Mutations in a nanobody against a Devosia DUF6894 protein

The target is the DUF6894 domain-containing protein from Devosia: MPRYFFHVVNGEFLPDAEGMEIDALDRVKAEAIRVAGEMIRDQGFKLWQTGRYDMYVVDEQNRTQLKLSFEAEDLTGELSGEPDTAMKGTG

The starting nanobody, numbered sequentially like the target, is: QLQLVESGGGLVQAGGSLRLSCTASGSIANAGWFRQGPGKEREFVASISWSSGRTYYVDSVKGRFTISRDNAKNTLYLQMNSLKSEDTAVYYCAAAARRPAGLYSHWGKGTRVTVSS

Backbone model:
């Protein structure tokens, strides 16, 4: 059964060394959504600090099959001409 | 609650070796080492699959660092050889309490490694 690895970048690289055996693309997509959702929920305000969560789903040959991305931008303090610090990815 | 306790940090001369240990109080799946050098963001160092032993390393440590696990002792290790001043950092053990959800949900307090020139 094919094995897929759900690597994450959210201010830092978070590799999935364990992976999961999944034999249907629909189930791979469902698993990616589930893992990403649980991580974003469990990490509290981290997505607001980093601005971007990327998941790269790779096969056993290290070929990226899927990418799932989330963005967050806090616009409450935006001033004309000032850089948005959320876009710089510093945590 | 999964708890992770690191040990083995210290002061070592460049070219030297040091072994870090991390004991887990419960079941883990992904486990790894991260480090944060002075004035830098935390970065990934190495990780291992608890079930299969599959490993990942950041390029700067390949050939010098070895991650391993002892399932019986529920312990993660990082053998660091040929240490360089750029390896100076607080090293953190991180692991997931369950799979397939989450990759690194639990973190230790860190152990300091200082590499003198």
């Amino acid at each position: 059964m094919p094995r897929y690895f759900f690597h994450v970048v959210n201010g830092e690289f978070l590799p999935d060394a364990e992976g999961m055996e999944i034999d249907a693309l629909d189930r791979v997509k469902a698993e990616a959504i589930r893992v990403a959702g649980e991580m974003i929920r469990d990490q509290g305000f981290k997505l607001w600090q980093t601005g971007r969560y990327d998941m790269y789903v790779v096969d056993e040959q290290n070929r990226t099959q899927l990418k799932l991305s989330f963005e967050a931008e806090d616009l409450t303090g935006e001033l004309s001409g000032e850089p948005d610090t959320a876009m710089k990815g510093t945590g | 609650q999964l708890q992770l306790v690191e040990s083995g940090g210290g002061l070592v001369q460049a070219g030297g070796s040091l072994r870090l240990s991390c004991t887990a109080s419960g079941s883990i799946a992904n486990a790894g080492w991260f480090r944060q050098g002075p004035g830098k963001e935390r970065e990934f160092v190495a990780s291992i699959s608890w079930s299969s032993g599959r490993t990942y390393y950041v390029d700067s440590v390949k050939g010098r660092f070895t991650i391993s696990r002892d399932n019986a002792k529920n312990t993660l290790y990082l053998q660091m050889n040929s240490l360089k001043s750029e390896d100076t950092a607080v090293y953190y053990c991180a692991a997931a309490a369950r799979r397939p959800a989450g990759l690194y949900s639990h973190w230790g307090k860190g152990t300091r490694v200082t590499v003198s020139s």

All structures and outcomes here are computed predictions, and no binding has been measured.

Trial 1. The binder mutations p.Ser47Ile/p.Ser49Asn rank far worse than the starting design, which remains the reference for comparison. Ile47 fits more closely against target Pro15 and Ala17, but Asn49 lacks the hydrogen bond that serine makes to target Glu18. Binder Ser51 also loses both its bonds to Glu18, and binder Asn30 its packing against target Asp16. Added bulk may displace this target loop, though the two mutations cannot be judged separately.

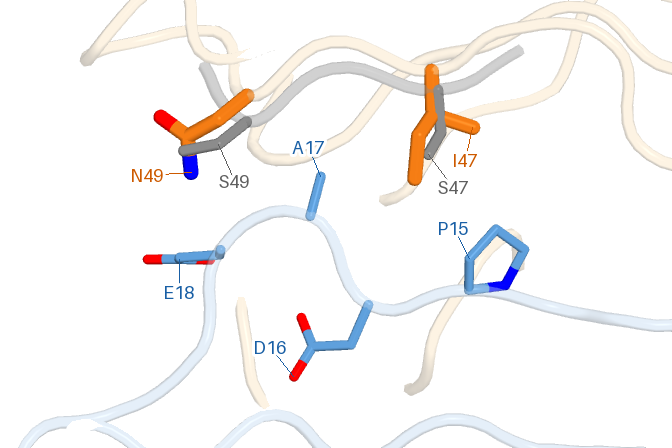
Binder p.Ser47Ile/p.Ser49Asn beside target Pro15 to Glu18, with old side chains gray, new ones orange and target residues blue. In every panel, a dashed line is a polar contact in that particular model; a bond that most other predictions lack is treated as absent in the text.

Trial 2. With p.Arg99Ala/p.Leu103Tyr, the design ranks about the same, and the reference stands. Binder Leu103 lies against target Val8, Leu14, Asp16 and Met39. Tyrosine keeps only Met39 of these, but reaches Asp42 on the target helix and hydrogen-bonds to it, plausibly an even trade. Ala99 grazes target Gly19 and Met20, whereas arginine has no lasting contact.

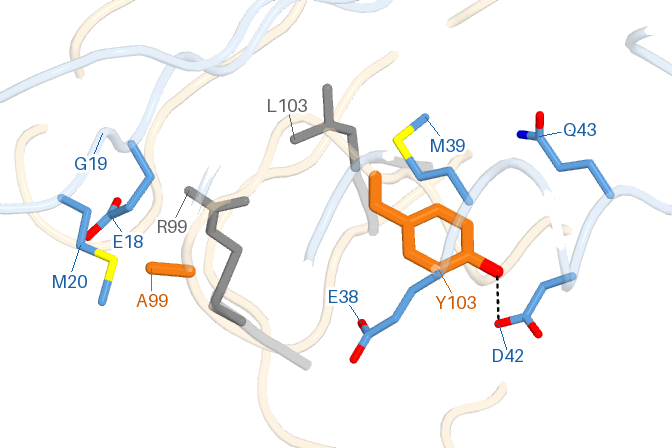
Binder p.Arg99Ala/p.Leu103Tyr with target Gly19, Met20, Met39 and Asp42.

Trial 3. The pair p.Leu103His/p.Tyr104Thr ranks far worse. In the reference, binder Leu103 and Tyr104 both cover target Leu14, and Tyr104 also lies on target Pro15 and bonds to its backbone. The variant cannot be placed reliably on the target, so its contacts are unknown. Polar histidine and short threonine may cover this largely nonpolar surface poorly.

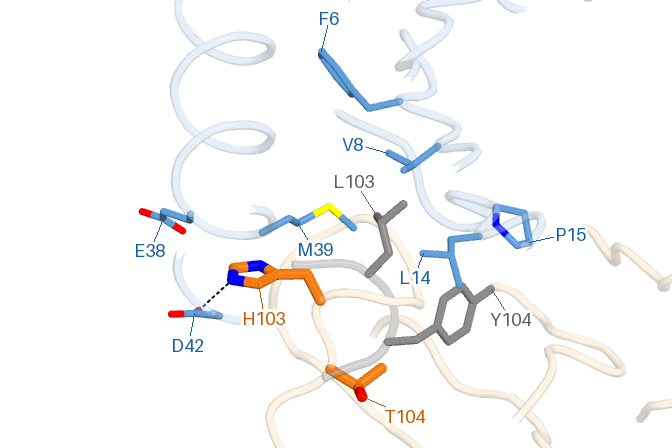
Binder p.Leu103His/p.Tyr104Thr with target Val8, Leu14, Pro15 and Met39.

Trial 4. The mutation p.Ser51Asp leaves the ranking essentially unchanged and is not kept. Binder Ser51 hydrogen-bonds to target Glu18 through both backbone and side chain. Aspartate still touches Glu18, but gives up those bonds and brings two negative charges together. The contacts do not explain why this is tolerated.

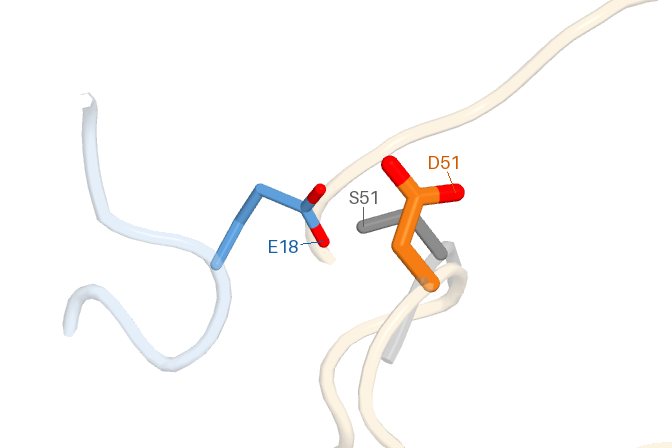
Binder p.Ser51Asp beside target Glu18.

Trial 5. On its own, p.Ser49Lys ranks far worse. Binder Ser49 sits against target Ala17 and Glu18, while the lysine variant has no dependable predicted placement. A positive charge might seem a natural partner for Glu18, but a salt bridge needs suitable geometry, and there is probably too little room for so long a side chain.

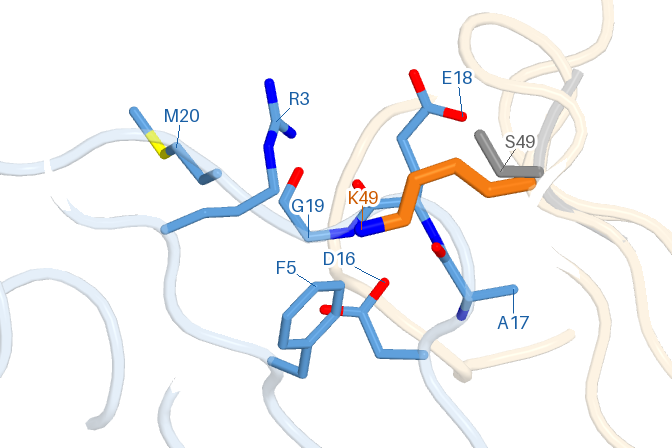
Binder p.Ser49Lys, laid onto the reference pose, with target Phe5 and Asp16 to Met20.

Trial 6. The p.Tyr56Phe variant ranks level with the reference, which is retained. Both binder rings rest on target His7, Pro15 and Ala17. Because the mutation removes only a hydroxyl group, it suggests that the aromatic ring does most of the work at this position in this design.

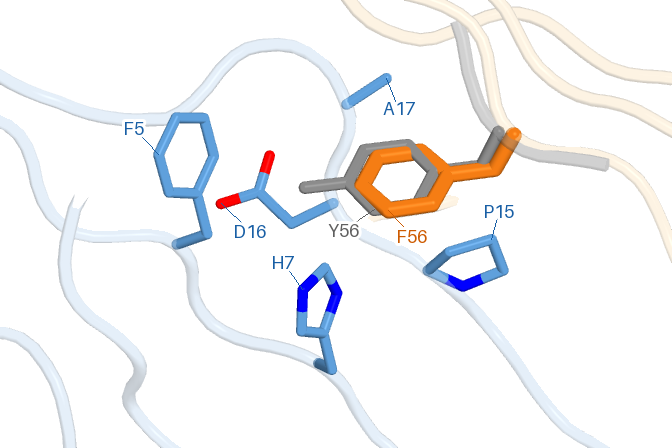
Binder p.Tyr56Phe with target His7, Pro15 and Ala17.

Trial 7. Combining p.Arg99Tyr/p.Gly102Trp makes no appreciable difference to the ranking, and neither is kept. Tyr99 lies along target Glu18 to Met20 and bonds to the backbone there. Where glycine only brushes target Met39, Trp102 engages it along with target Phe6, Val8, Asp16, Val35 and Met55. Binder Leu103 meanwhile leaves target Leu14. The site evidently accommodates a large ring, but the contacts do not show why it brings no gain.

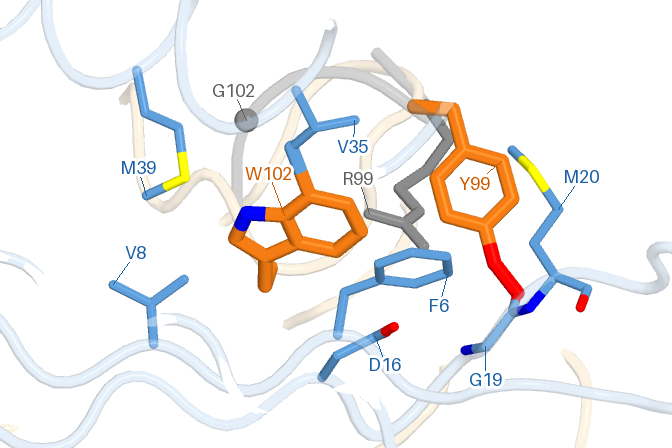
Binder p.Arg99Tyr/p.Gly102Trp with target Phe6, Val8, Gly19, Met20, Val35 and Met39.

Trial 8. The design carrying p.Asn30Gly/p.Arg54Lys ranks worse. Binder Asn30 hydrogen-bonds to target Asp16 and the backbone of Ala17 and Glu18, whereas glycine only skims Glu18. Lys54 fails to keep arginine's contact with Phe5 on a target strand. Binder Pro100 gains a backbone bond to target Arg34, and binder Leu103 slips off target Leu14. Either mutation could account for the decline.

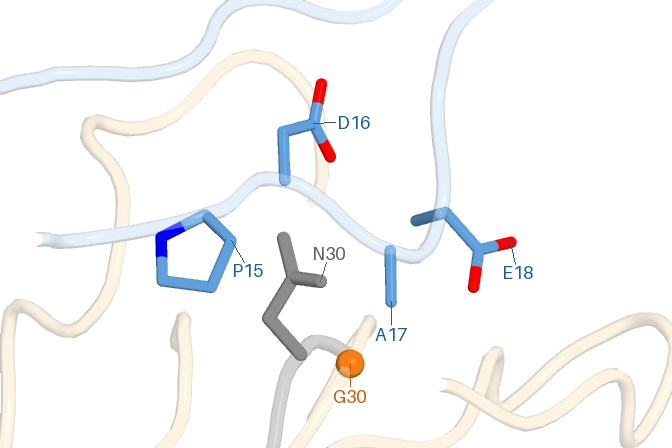
Binder p.Asn30Gly beside target Pro15 to Glu18.

Trial 9. For p.Ser49Arg/p.Arg99Asn, the ranking is far worse. The modelled complex is too uncertain to show what replaces the contacts of binder Ser49 with target Ala17 and Glu18. Arg49 is the likelier cause, since lysine alone has a similar effect there and other variants tolerate the loss of binder Arg99.

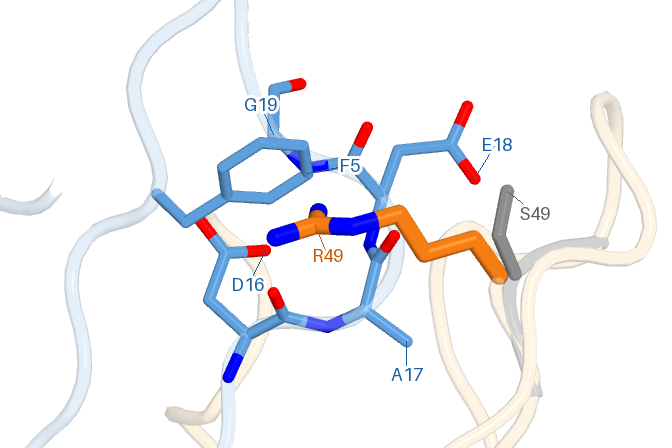
Binder p.Ser49Arg, laid onto the reference pose, with target Phe5 and Asp16 to Gly19.

Trial 10. The mutations p.Ile48Arg/p.Trp50Pro rank on a par with the reference and are set aside. Either residue at binder position 48 makes only glancing contact with target Ala17. Proline, which has no backbone NH, loses the backbone bond of Trp50 to target Glu18, and the corresponding bond from binder Ser51 goes too. These bonds appear dispensable in this setting.

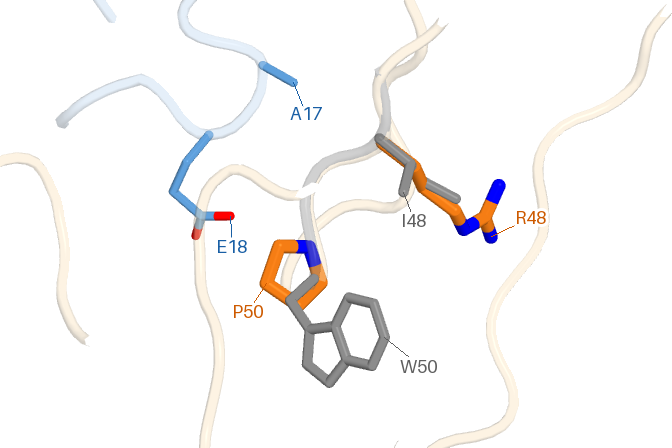
Binder p.Ile48Arg/p.Trp50Pro beside target Ala17 and Glu18.

Trial 11. The single mutation p.Ser49Gly ranks better and becomes the reference. Glycine gives up serine's hydrogen bond to target Glu18 and scarcely meets the loop, but nearby contacts rearrange. Binder Ser52 gains bonds to target Glu18 and the backbone of Ala17, while binder Asn30 exchanges its bond to target Asp16 for one to the backbone of Pro15. Removing the side chain probably lets the loop settle against the binder, which also fits the results with asparagine, lysine and arginine.

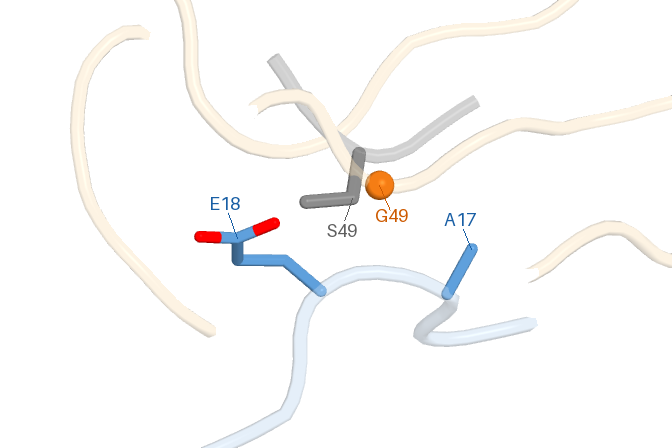
Binder p.Ser49Gly beside target Ala17 and Glu18.

Trial 12. Adding p.Ala29Lys/p.Arg99Ser gives a better ranking, and both are carried forward. Binder Arg99 only brushes target Gly19 and Met20 in the reference, whereas serine sits against target Glu18 and bonds to the backbone of Gly19. Binder Pro100 also gains contact with target Glu31. Lys29, like alanine, hardly reaches Glu18. The contacts point toward Ser99, but the trial does not isolate it.

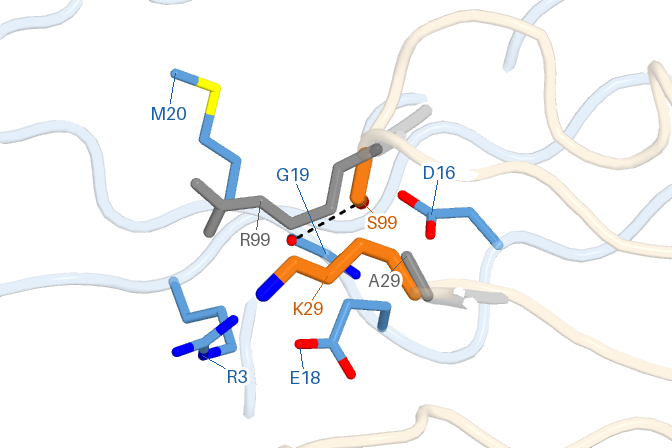
Binder p.Ala29Lys/p.Arg99Ser with target Glu18, Gly19 and Met20.

Trial 13. With p.Pro100Tyr/p.Tyr104Trp, the design ranks far worse. Binder Pro100 nestles among target Phe6, Met20, Glu31 and Val35, while tyrosine meets only Val35 and Met39. Trp104 keeps just a light touch on target Pro15, losing the backbone bond and the contact with Leu14. Binder Phe44 also parts from target Phe13. The larger rings seem a poor match in shape, though their separate effects are unknown.

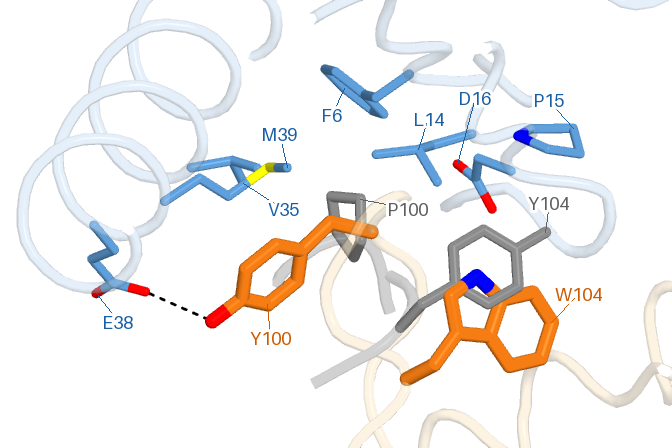
Binder p.Pro100Tyr/p.Tyr104Trp with target Phe6, Leu14, Pro15, Val35 and Met39.

Trial 14. The pair p.Gly102Pro/p.Leu103Tyr ranks better and supplies the new reference. Unlike glycine, Pro102 fits against target Phe6, Val8, Asp16, Val35 and Met39, covering much of the surface held by binder Leu103. Tyr103 lies along Glu38, Met39 and Asp42 of the target helix and bonds to Asp42. Binder Ser99 shifts to target Met20, giving up Glu18 and Gly19. Since Tyr103 brings no gain in trial 2, proline may complement it by filling the space leucine vacates, although those designs also differ elsewhere.

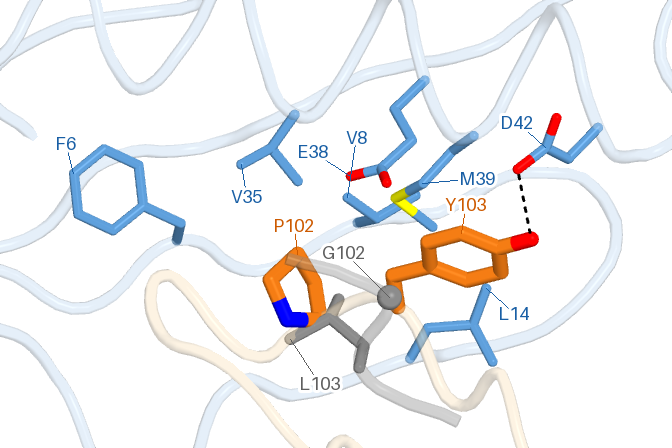
Binder p.Gly102Pro/p.Leu103Tyr with target Phe6, Val8, Val35, Glu38, Met39 and Asp42.

Trial 15. The p.Tyr56Ser/p.Tyr104Leu variant ranks far worse than the reference. Binder Tyr56 now bonds to target His7 as well as resting on His7, Pro15 and Ala17, and serine holds none of these. Leu104 only grazes target Leu14, losing tyrosine's packing and backbone bond at Pro15. A new salt bridge from binder Arg54 to target Glu60 apparently cannot make up for removing two rings from Pro15.

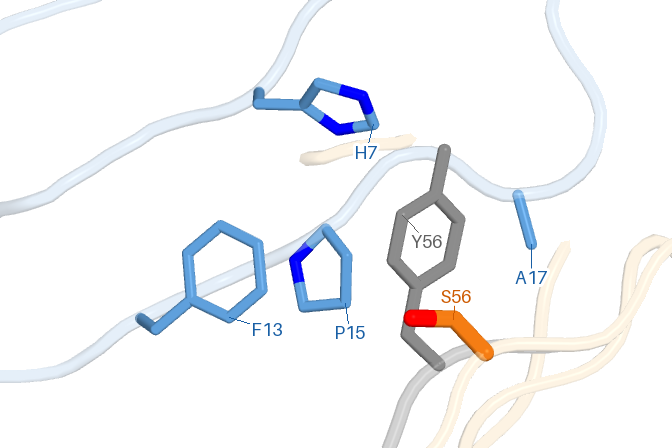
Binder p.Tyr56Ser with target His7, Phe13, Pro15 and Ala17.

Trial 16. Introducing p.Pro100His/p.Tyr103His makes the ranking far worse, so the reference is retained. His100 keeps target Met20 and bonds to Glu31, but loses Phe6 and Val35. His103 preserves the bond to target Asp42 yet rests only on Met39. Binder Asn30 also rearranges its bonds and stops packing against the target loop. Hydrogen bonding seems a poor substitute for the lost packing, though neither histidine is tested alone.

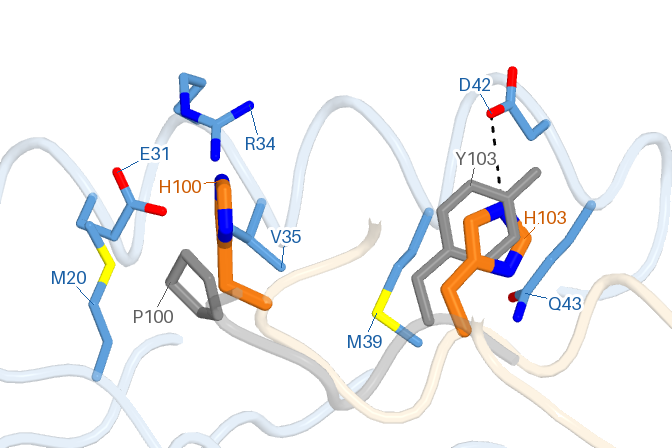
Binder p.Pro100His/p.Tyr103His with target Met20, Glu31, Val35, Met39 and Asp42.

The best design is that of trial 14, carrying p.Ala29Lys/p.Ser49Gly/p.Arg99Ser/p.Gly102Pro/p.Leu103Tyr. It ranks far better than the start, and its interface is predicted with confidence.

Its sequence is: QLQLVESGGGLVQAGGSLRLSCTASGSIKNAGWFRQGPGKEREFVASIGWSSGRTYYVDSVKGRFTISRDNAKNTLYLQMNSLKSEDTAVYYCAAAARSPAPYYSHWGKGTRVTVSS

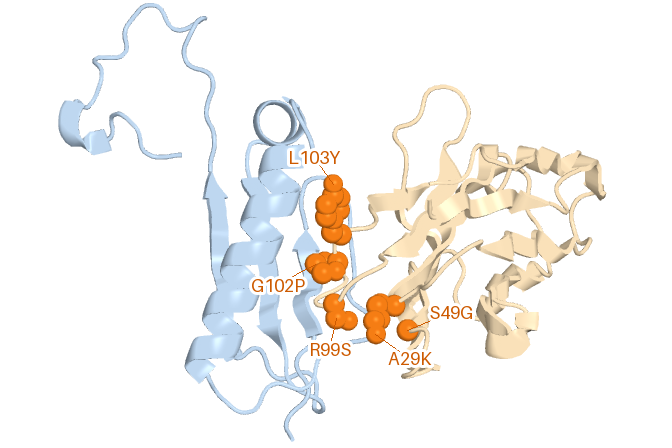
The final complex, with the target pale blue, the binder pale orange and side chains that differ from the start as orange spheres.

The predictions favor a binder that lies close along the target loop from Leu14 to Glu18. Glycine suits binder position 49, with small polar residues at 30 and 52 bonding to the loop's backbone and Glu18. Aromatic rings at binder positions 56 and 104 cover target Pro15. Phenylalanine serves as well as tyrosine at 56 in the starting design, while every replacement of Tyr104, always paired with another mutation, ranks far worse.

On the nonpolar target surface of Phe6, Val8, Met20, Val35 and Met39, the predictions favor compact prolines at binder positions 100 and 102, together with a tyrosine at 103 that reaches target Asp42. Binder Lys29 and Ser99 are favored as a pair. The predictions disfavor side chains larger than serine at 49, even positive ones near target Glu18, as well as variants that put an aromatic ring at 100 or histidine at 103. Close fit appears to matter more here than added contacts or opposite charges alone.